Designing a minibinder for Phage Tail Protein X

The target is bacterial Phage Tail Protein X: MDRKVDIYTTLQGDMWDGISHKVYGSDRYSMELIKANIRYANVVKFSSGIDLICPDIPSTSEILPPWRQQ

The starting binder is: SNFFEFFFKSPEVKELFESLAKAFSKDVSKKEFLELFKEAFEMYIKNGGDRDKTFAFLRKKLKGKASEDTIRLMALLIMVLVEMAL

The predicted pose of the binder on its target:
Amino acid sequence: MDRKVDIYTTLQGDMWDGISHKVYGSDRYSMELIKANIRYANVVKFSSGIDLICPDIPSTSEILPPWRQQ
Amino acid sequence: SNFFEFFFKSPEVKELFESLAKAFSKDVSKKEFLELFKEAFEMYIKNGGDRDKTFAFLRKKLKGKASEDTIRLMALLIMVLVEMAL
């Protein structure tokens, strides 16, 4: 589909780090994901059907050089 | 100094702290949660915002208090609190 502000719809039992891994390929971006969805920051385990904003993180649009990730 | 007053000047940080402390109340007391937040904040400032080291510290402090999944999440959310409080 189209992009730029992608939406991830949660599945039952999702947690922030798992969602980051599904969306960005790494749990490294969990904090950025949470900050974009701060109203849900208190959610420990998600029910299905919650729509989360997945911000573009420059490092995920291309594989980061080692010095950017270390 | 008075970390409680400092951190809770922001209504957003205060509300999030209270919500998270309640969400994890079966795993850690509110007092323990506050101490973890305080310790993480101090470490994060001292290590120049090193997320990996601060996360590892929190996971070590929480070891045995909950499942590994819950520990990872709690540590992650404490780090969010820390960054919001800056």
């Amino acid at each position: 589909m189209d992009r730029k502000v992608d939406i991830y719809t949660t599945l039952q039992g999702d947690m922030w780090d798992g969602i980051s891994h599904k969306v960005y390929g790494s749990d490294r971006y969990s904090m950025e994901l949470i900050k974009a969805n701060i109203r849900y920051a208190n959610v420990v385990k998600f029910s299905s059907g919650i729509d989360l904003i997945c911000p573009d993180i420059p490092s995920t649009s291309e594989i980061l050089p080692p010095w950017r990730q270390q | 100094s008075n970390f409680f007053e400092f951190f809770f000047k922001s209504p957003e940080v205060k509300e999030l702290f209270e919500s998270l402390a309640k969400a994890f109340s079966k795993d850690v007391s509110k007092k323990e949660f506050l101490e973890l937040f305080k310790e993480a904040f101090e470490m994060y400032i001292k290590n120049g915002g090193d997320r990996d080291k601060t996360f590892a510290f929190l996971r070590k402090k929480l070891k045995g208090k909950a499942s590994e999944d819950t520990i990872r999440l709690m540590a992650l959310l404490i780090m969010v609190l820390v960054e919001m409080a800056l």

All structures here are computed, and every effect on binding is a prediction drawn from them, not a measurement.

1. The starting binder is our first template, the best design so far, and it receives Arg51Ala/Leu76Lys. Arg51 touches the target's Met31 and forms a salt bridge with its Glu32, while Leu76 rests against its Ser30. The variant is predicted to bind far less tightly than the template. No reliable binding arrangement emerges. Losing the salt bridge or burying a charge could each be responsible.

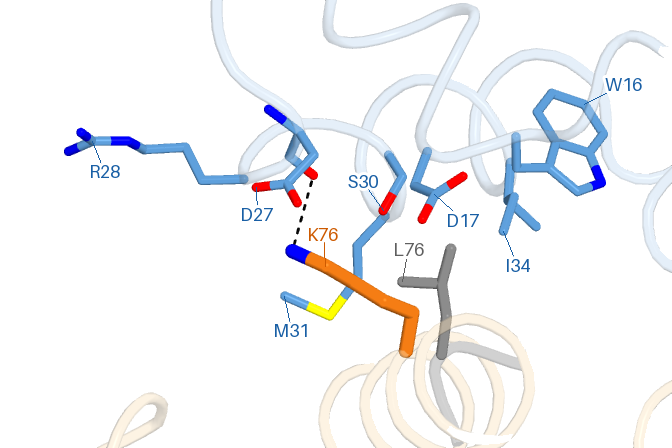
Leu76Lys near the target's Trp16, Ser30, Met31 and Ile34, with the old side chain gray, the new one orange and target residues blue. Each close-up shows one of several predicted models, with close polar atoms joined by dashes; the discussion ignores those that don't recur across predictions.

2. Next is Glu5Ser/Asp69Ala. Glu5 has no lasting contact with the target, and Asp69 lies against the target's Met15. With these swaps, the modeled complex stays about as strong as before. Neither new residue holds a contact, suggesting that Asp69 contributes little. The template is unchanged.

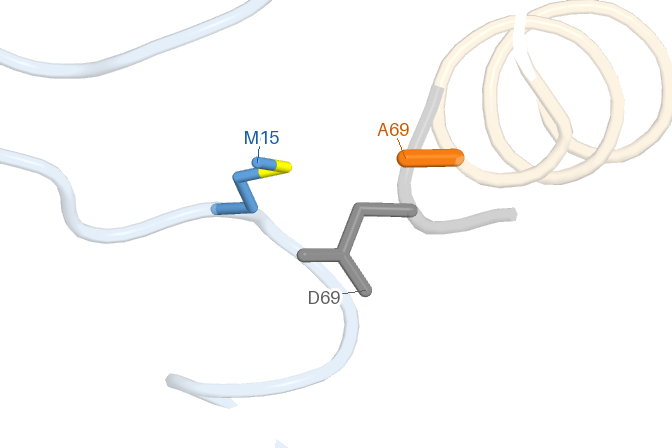
Asp69Ala beside the target's Met15.

3. Leu86Gln changes the binder's last residue, which makes no regular target contact. Predicted affinity is essentially neither gained nor lost. Glutamine also stays clear of the interface, and the swap is set aside.

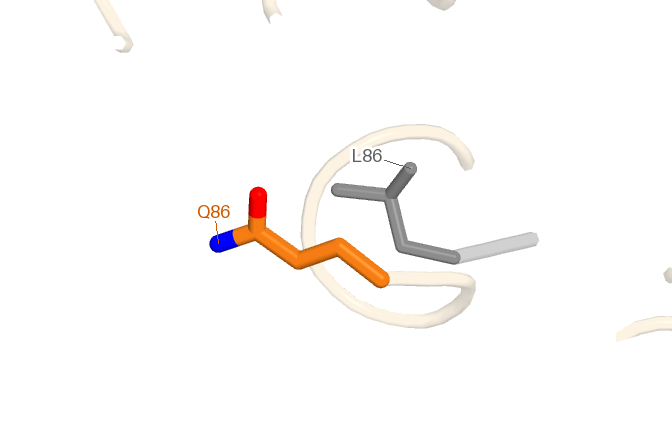
Leu86Gln, with no target residue close enough to draw.

4. Arg51Phe/Leu76Phe puts aromatic rings in place of the arginine by the target's Met31 and Glu32 and the leucine by its Ser30. This variant is expected to bind much less tightly than the template. Its placement on the target is uncertain. Phenylalanine cannot form the salt bridge and may crowd position 76, but the two effects cannot be separated.

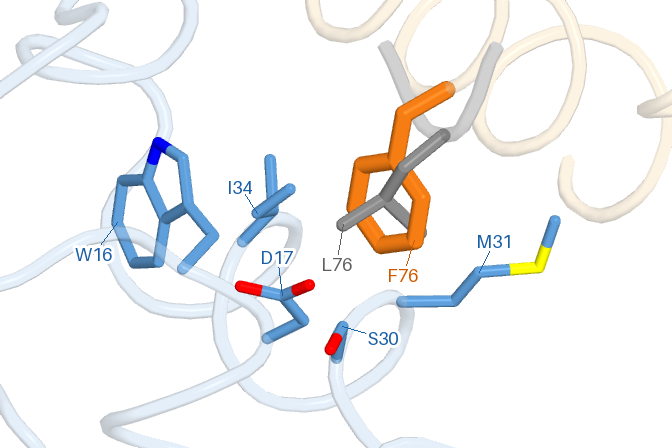
Leu76Phe near the target's Trp16, Ser30, Met31 and Ile34.

5. Met79Thr shortens a side chain in the binder's fifth helix that lies against the target's Met31. Owing to this swap, the modeled complex weakens. Threonine only grazes Met31, probably because it lacks methionine's flexible, nonpolar reach.

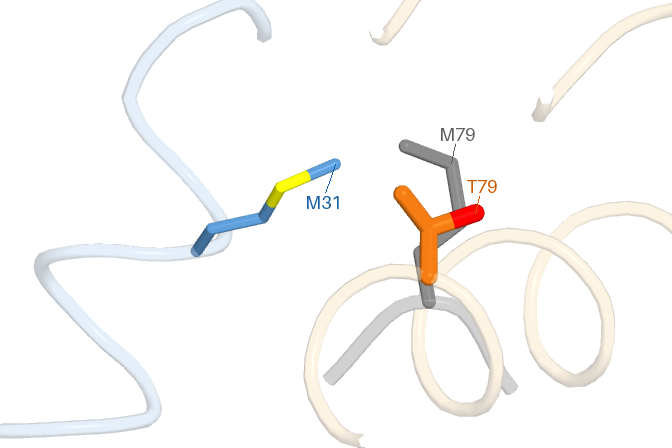
Met79Thr beside the target's Met31.

6. Arg51Lys/Glu83Gln alters residues that both touch the target's Met31 and form salt bridges with its Glu32 and Lys35, respectively. A large amount of predicted affinity is lost. Both new residues still reach Met31, and Gln83 hydrogen-bonds to Lys35, but both salt bridges disappear. That is the likely cost, even though lysine keeps the positive charge.

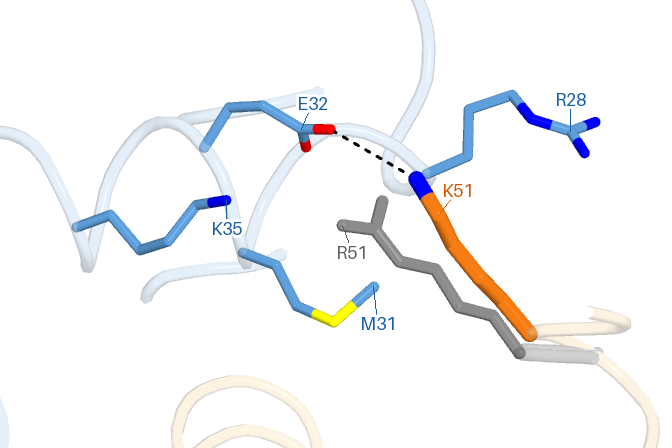
Arg51Lys among the target's Arg28, Met31, Glu32 and Lys35.

7. Lys63Arg/Leu77Pro changes a loop residue with no lasting target contact and a leucine that meets the target's Ile34. The variant is predicted to bind about as tightly as the template. Pro77 just brushes the target's Ala41, while the binder's Ser19 gains a hydrogen bond to the target's Asn42 and its Phe55 reaches the target's Met31. These gains may offset the cost of proline in a helix. The template stays.

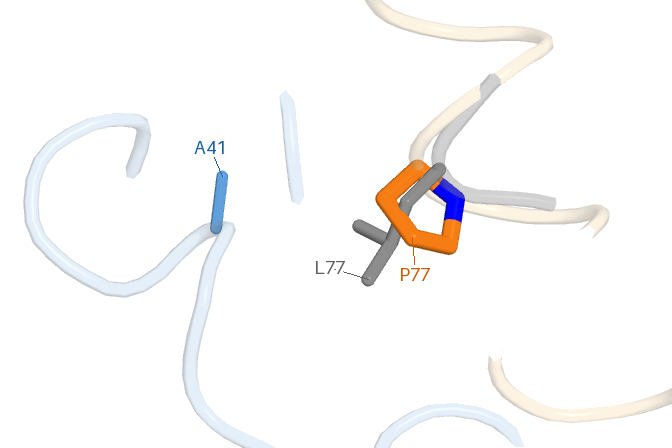
Leu77Pro near the target's Ala41, with the old binder laid onto the new pose.

8. Leu76Ala/Leu77Trp shrinks the residue by the target's Ser30 and enlarges the one by its Ile34. With this pair, the computed complex weakens sharply. The binder finds no convincing position, perhaps because alanine leaves a gap, tryptophan needs too much room, or both.

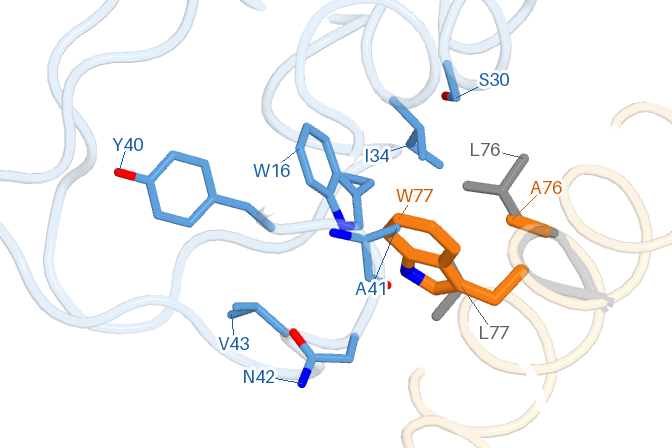
Leu76Ala/Leu77Trp near the target's Trp16, Ser30, Ile34 and Ala41, with the variant laid onto the earlier design's pose.

9. Arg51Tyr/Val80Leu replaces the partner of the target's Glu32 and a valine nestled against its Met31 and Ile34. Predicted affinity falls steeply. Tyr51 instead meets the target's Trp67 and Arg68, and Leu80 adds a contact with its Lys35. The binder's Asp52 loses a salt bridge to the target's Arg28, and its Met79 leaves Met31. The new contacts apparently cannot repay those lost.

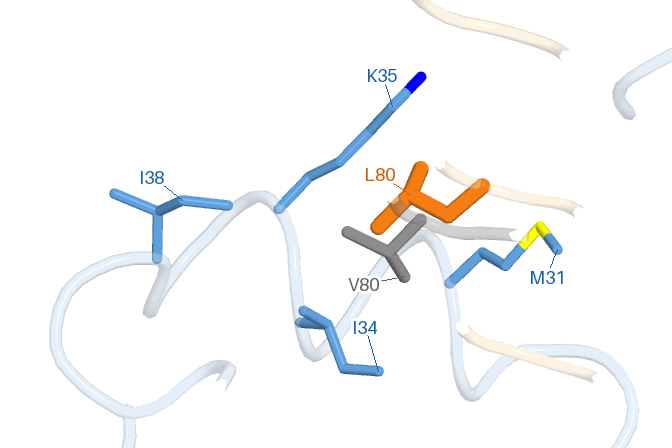
Val80Leu among the target's Met31, Ile34, Lys35 and Ile38.

10. Leu76Glu alone puts an acid in place of the leucine by the target's Ser30. The variant is predicted to bind far less tightly than the template. Glutamate only skims the target's Ser30, Met31 and Ile34. This largely nonpolar patch probably offers too little compensation for stripping water from a charge.

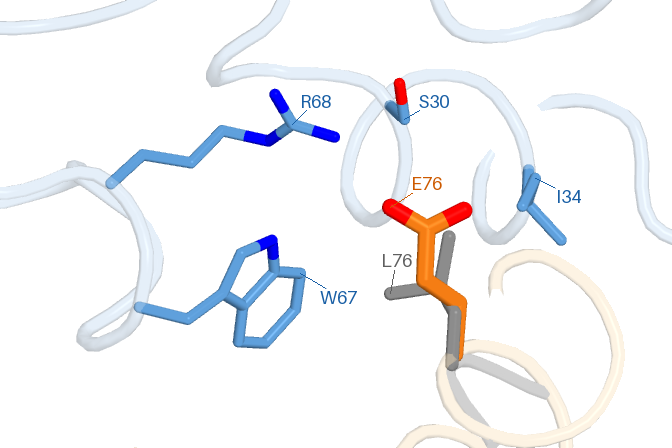
Leu76Glu with the target's Ser30, Ile34, Trp67 and Arg68, the old binder laid onto the new pose.

11. Thr70Ile/Leu86Gln changes two residues without lasting target contacts. Owing to the pair, the modeled complex strengthens, and this becomes the template. Ile70 lightly touches the target's Val44. The binder's Ser19 hydrogen-bonds to the target's Asn42 and its Leu76 reaches the target's Met31, although the Asp52 salt bridge goes. Since Leu86Gln alone changed little, isoleucine is the likelier cause, perhaps by extending the nonpolar surface.

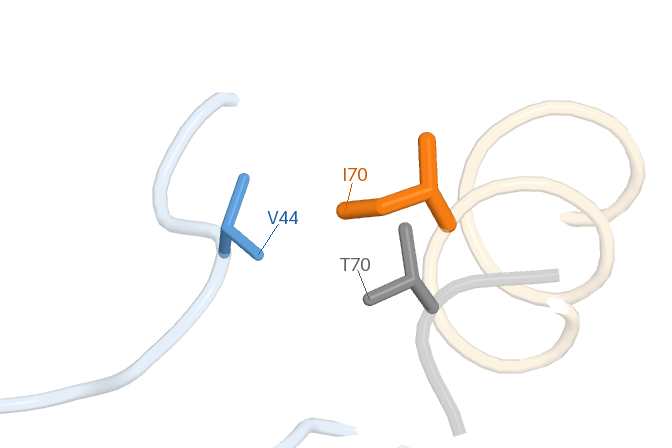
Thr70Ile beside the target's Val44.

12. Leu20Phe/Leu77Phe enlarges the leucine against the target's Asn42 and the one now against its Ile34 and Ala41. Predicted affinity is lost, and the template stays. The rings keep those contacts, with Phe20 adding the target's Ala41 and Phe77 its Trp16 and Asn42. The extra contacts do not explain the decline, though crowding might.

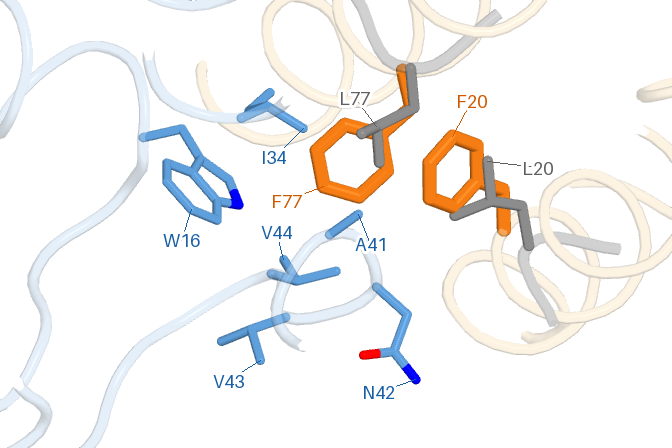
Leu20Phe/Leu77Phe around the target's Trp16, Ile34, Ala41 and Asn42.

13. Glu83Met removes the acid that touches the target's Met31 and pairs with its Lys35. The variant is expected to bind much less tightly than the template. Methionine keeps the Met31 contact but cannot form the salt bridge, and the binder's Ser19 loses its hydrogen bond. Together with design 6, this suggests that the negative charge matters here.

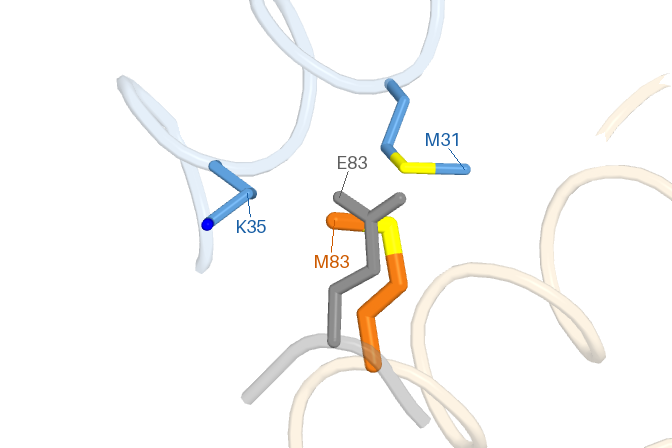
Glu83Met beside the target's Met31 and Lys35.

14. Asp27Tyr/Leu76Ile changes a second-helix residue with no regular target contact and the leucine now touching the target's Ser30, Met31 and Ile34. With these swaps, the computed complex strengthens, giving a new template. Tyr27 holds no contact, Ile76 keeps only Ser30, and the binder's Phe24 regains the target's Val44. The binder may settle differently, but neither swap can be credited alone.

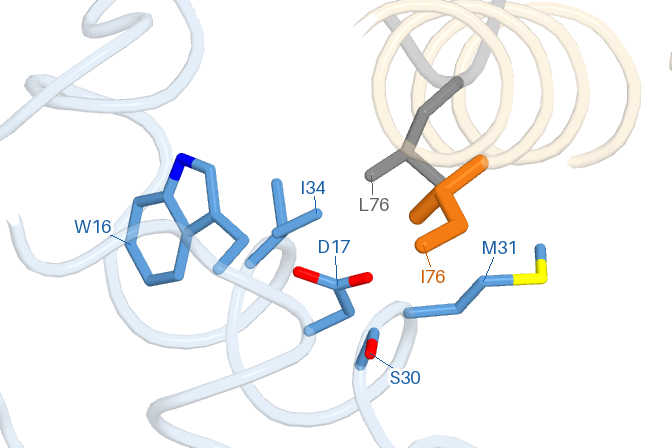
Leu76Ile near the target's Trp16, Ser30, Met31 and Ile34.

15. Leu20Arg/Leu73Gly replaces the leucine by the target's Asn42 and another that covers its Met15, Trp16 and Val44. Much of the predicted affinity is lost. No dependable complex forms in the model. Glycine removes the side chain and may loosen the helix, while arginine may fit poorly at position 20.

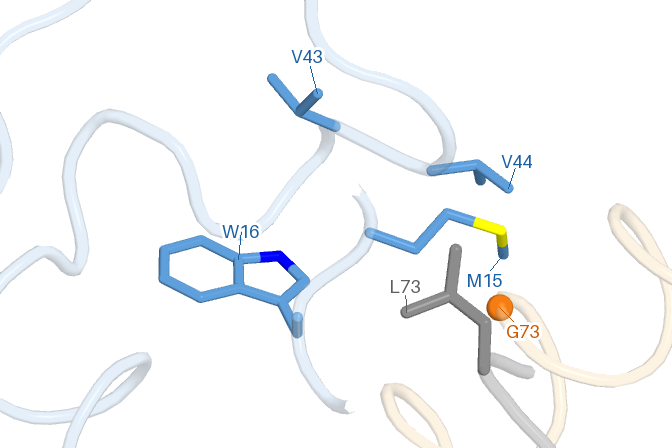
Leu73Gly near the target's Met15, Trp16, Val43 and Val44.

16. Leu73Asn puts a polar amide at that same spot by the target's Met15, Trp16 and Val44. The variant is predicted to bind more tightly than the template and replaces it. Asn73 touches the target's Met15 and Asp17, hydrogen-bonding to Asp17 and to the backbone of both Trp16 and Asp17. The binder's Leu16, Ser19 and Ile70 also gain contacts with the target's Ala41, Asn42 and Met15, respectively. Asparagine probably satisfies polar groups that leucine could only cover.

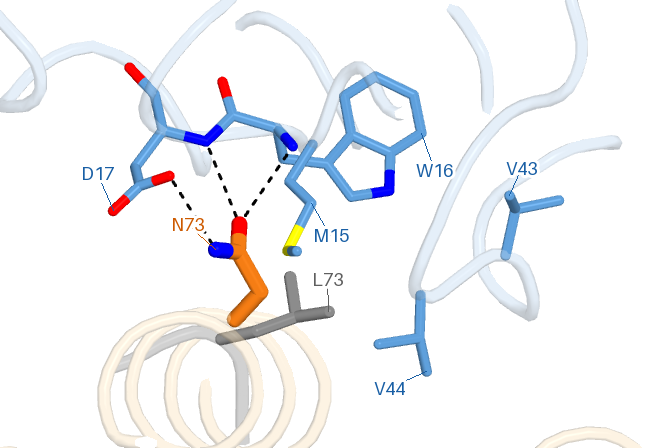
Leu73Asn among the target's Met15, Trp16, Asp17 and Val44.

Design 16 is the best overall, with a confidently modeled interface and far better predicted binding than the start. It carries Asp27Tyr/Thr70Ile/Leu73Asn/Leu76Ile/Leu86Gln.

Its sequence is: SNFFEFFFKSPEVKELFESLAKAFSKYVSKKEFLELFKEAFEMYIKNGGDRDKTFAFLRKKLKGKASEDIIRNMAILIMVLVEMAQ

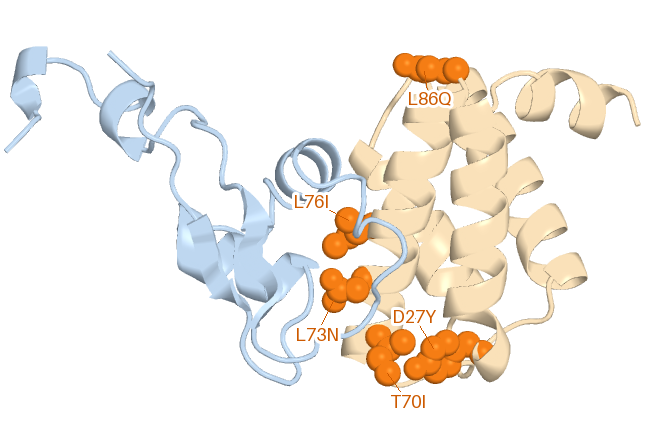
The final complex, with the target pale blue, the binder pale orange and side chains that differ from the start as orange spheres.

Against this target, the predictions favor a mostly nonpolar fifth helix with well-placed polar partners. The binder's Ile76, Leu77, Met79 and Val80 cover the target's Trp16, Ser30, Met31 and Ile34, and its Ile70 meets the target's Met15. From the second helix, Leu16, Ser19, Leu20 and Phe24 line the target's loop from Ala41 to Val44.

At position 73, the models favor asparagine, which can hydrogen-bond to the target's backbone. They also favor an acid at 83 for the target's Lys35 and probably arginine at 51 for its Glu32, although Arg51 is never swapped alone. The binder's Arg72 pairs with the target's Asp17 but is untested.

The predictions argue against glutamate at 76, shortening Met79 and neutralizing Glu83. Aromatic rings at 20, 51, 76 or 77 also look unfavorable, though that evidence comes only from paired swaps.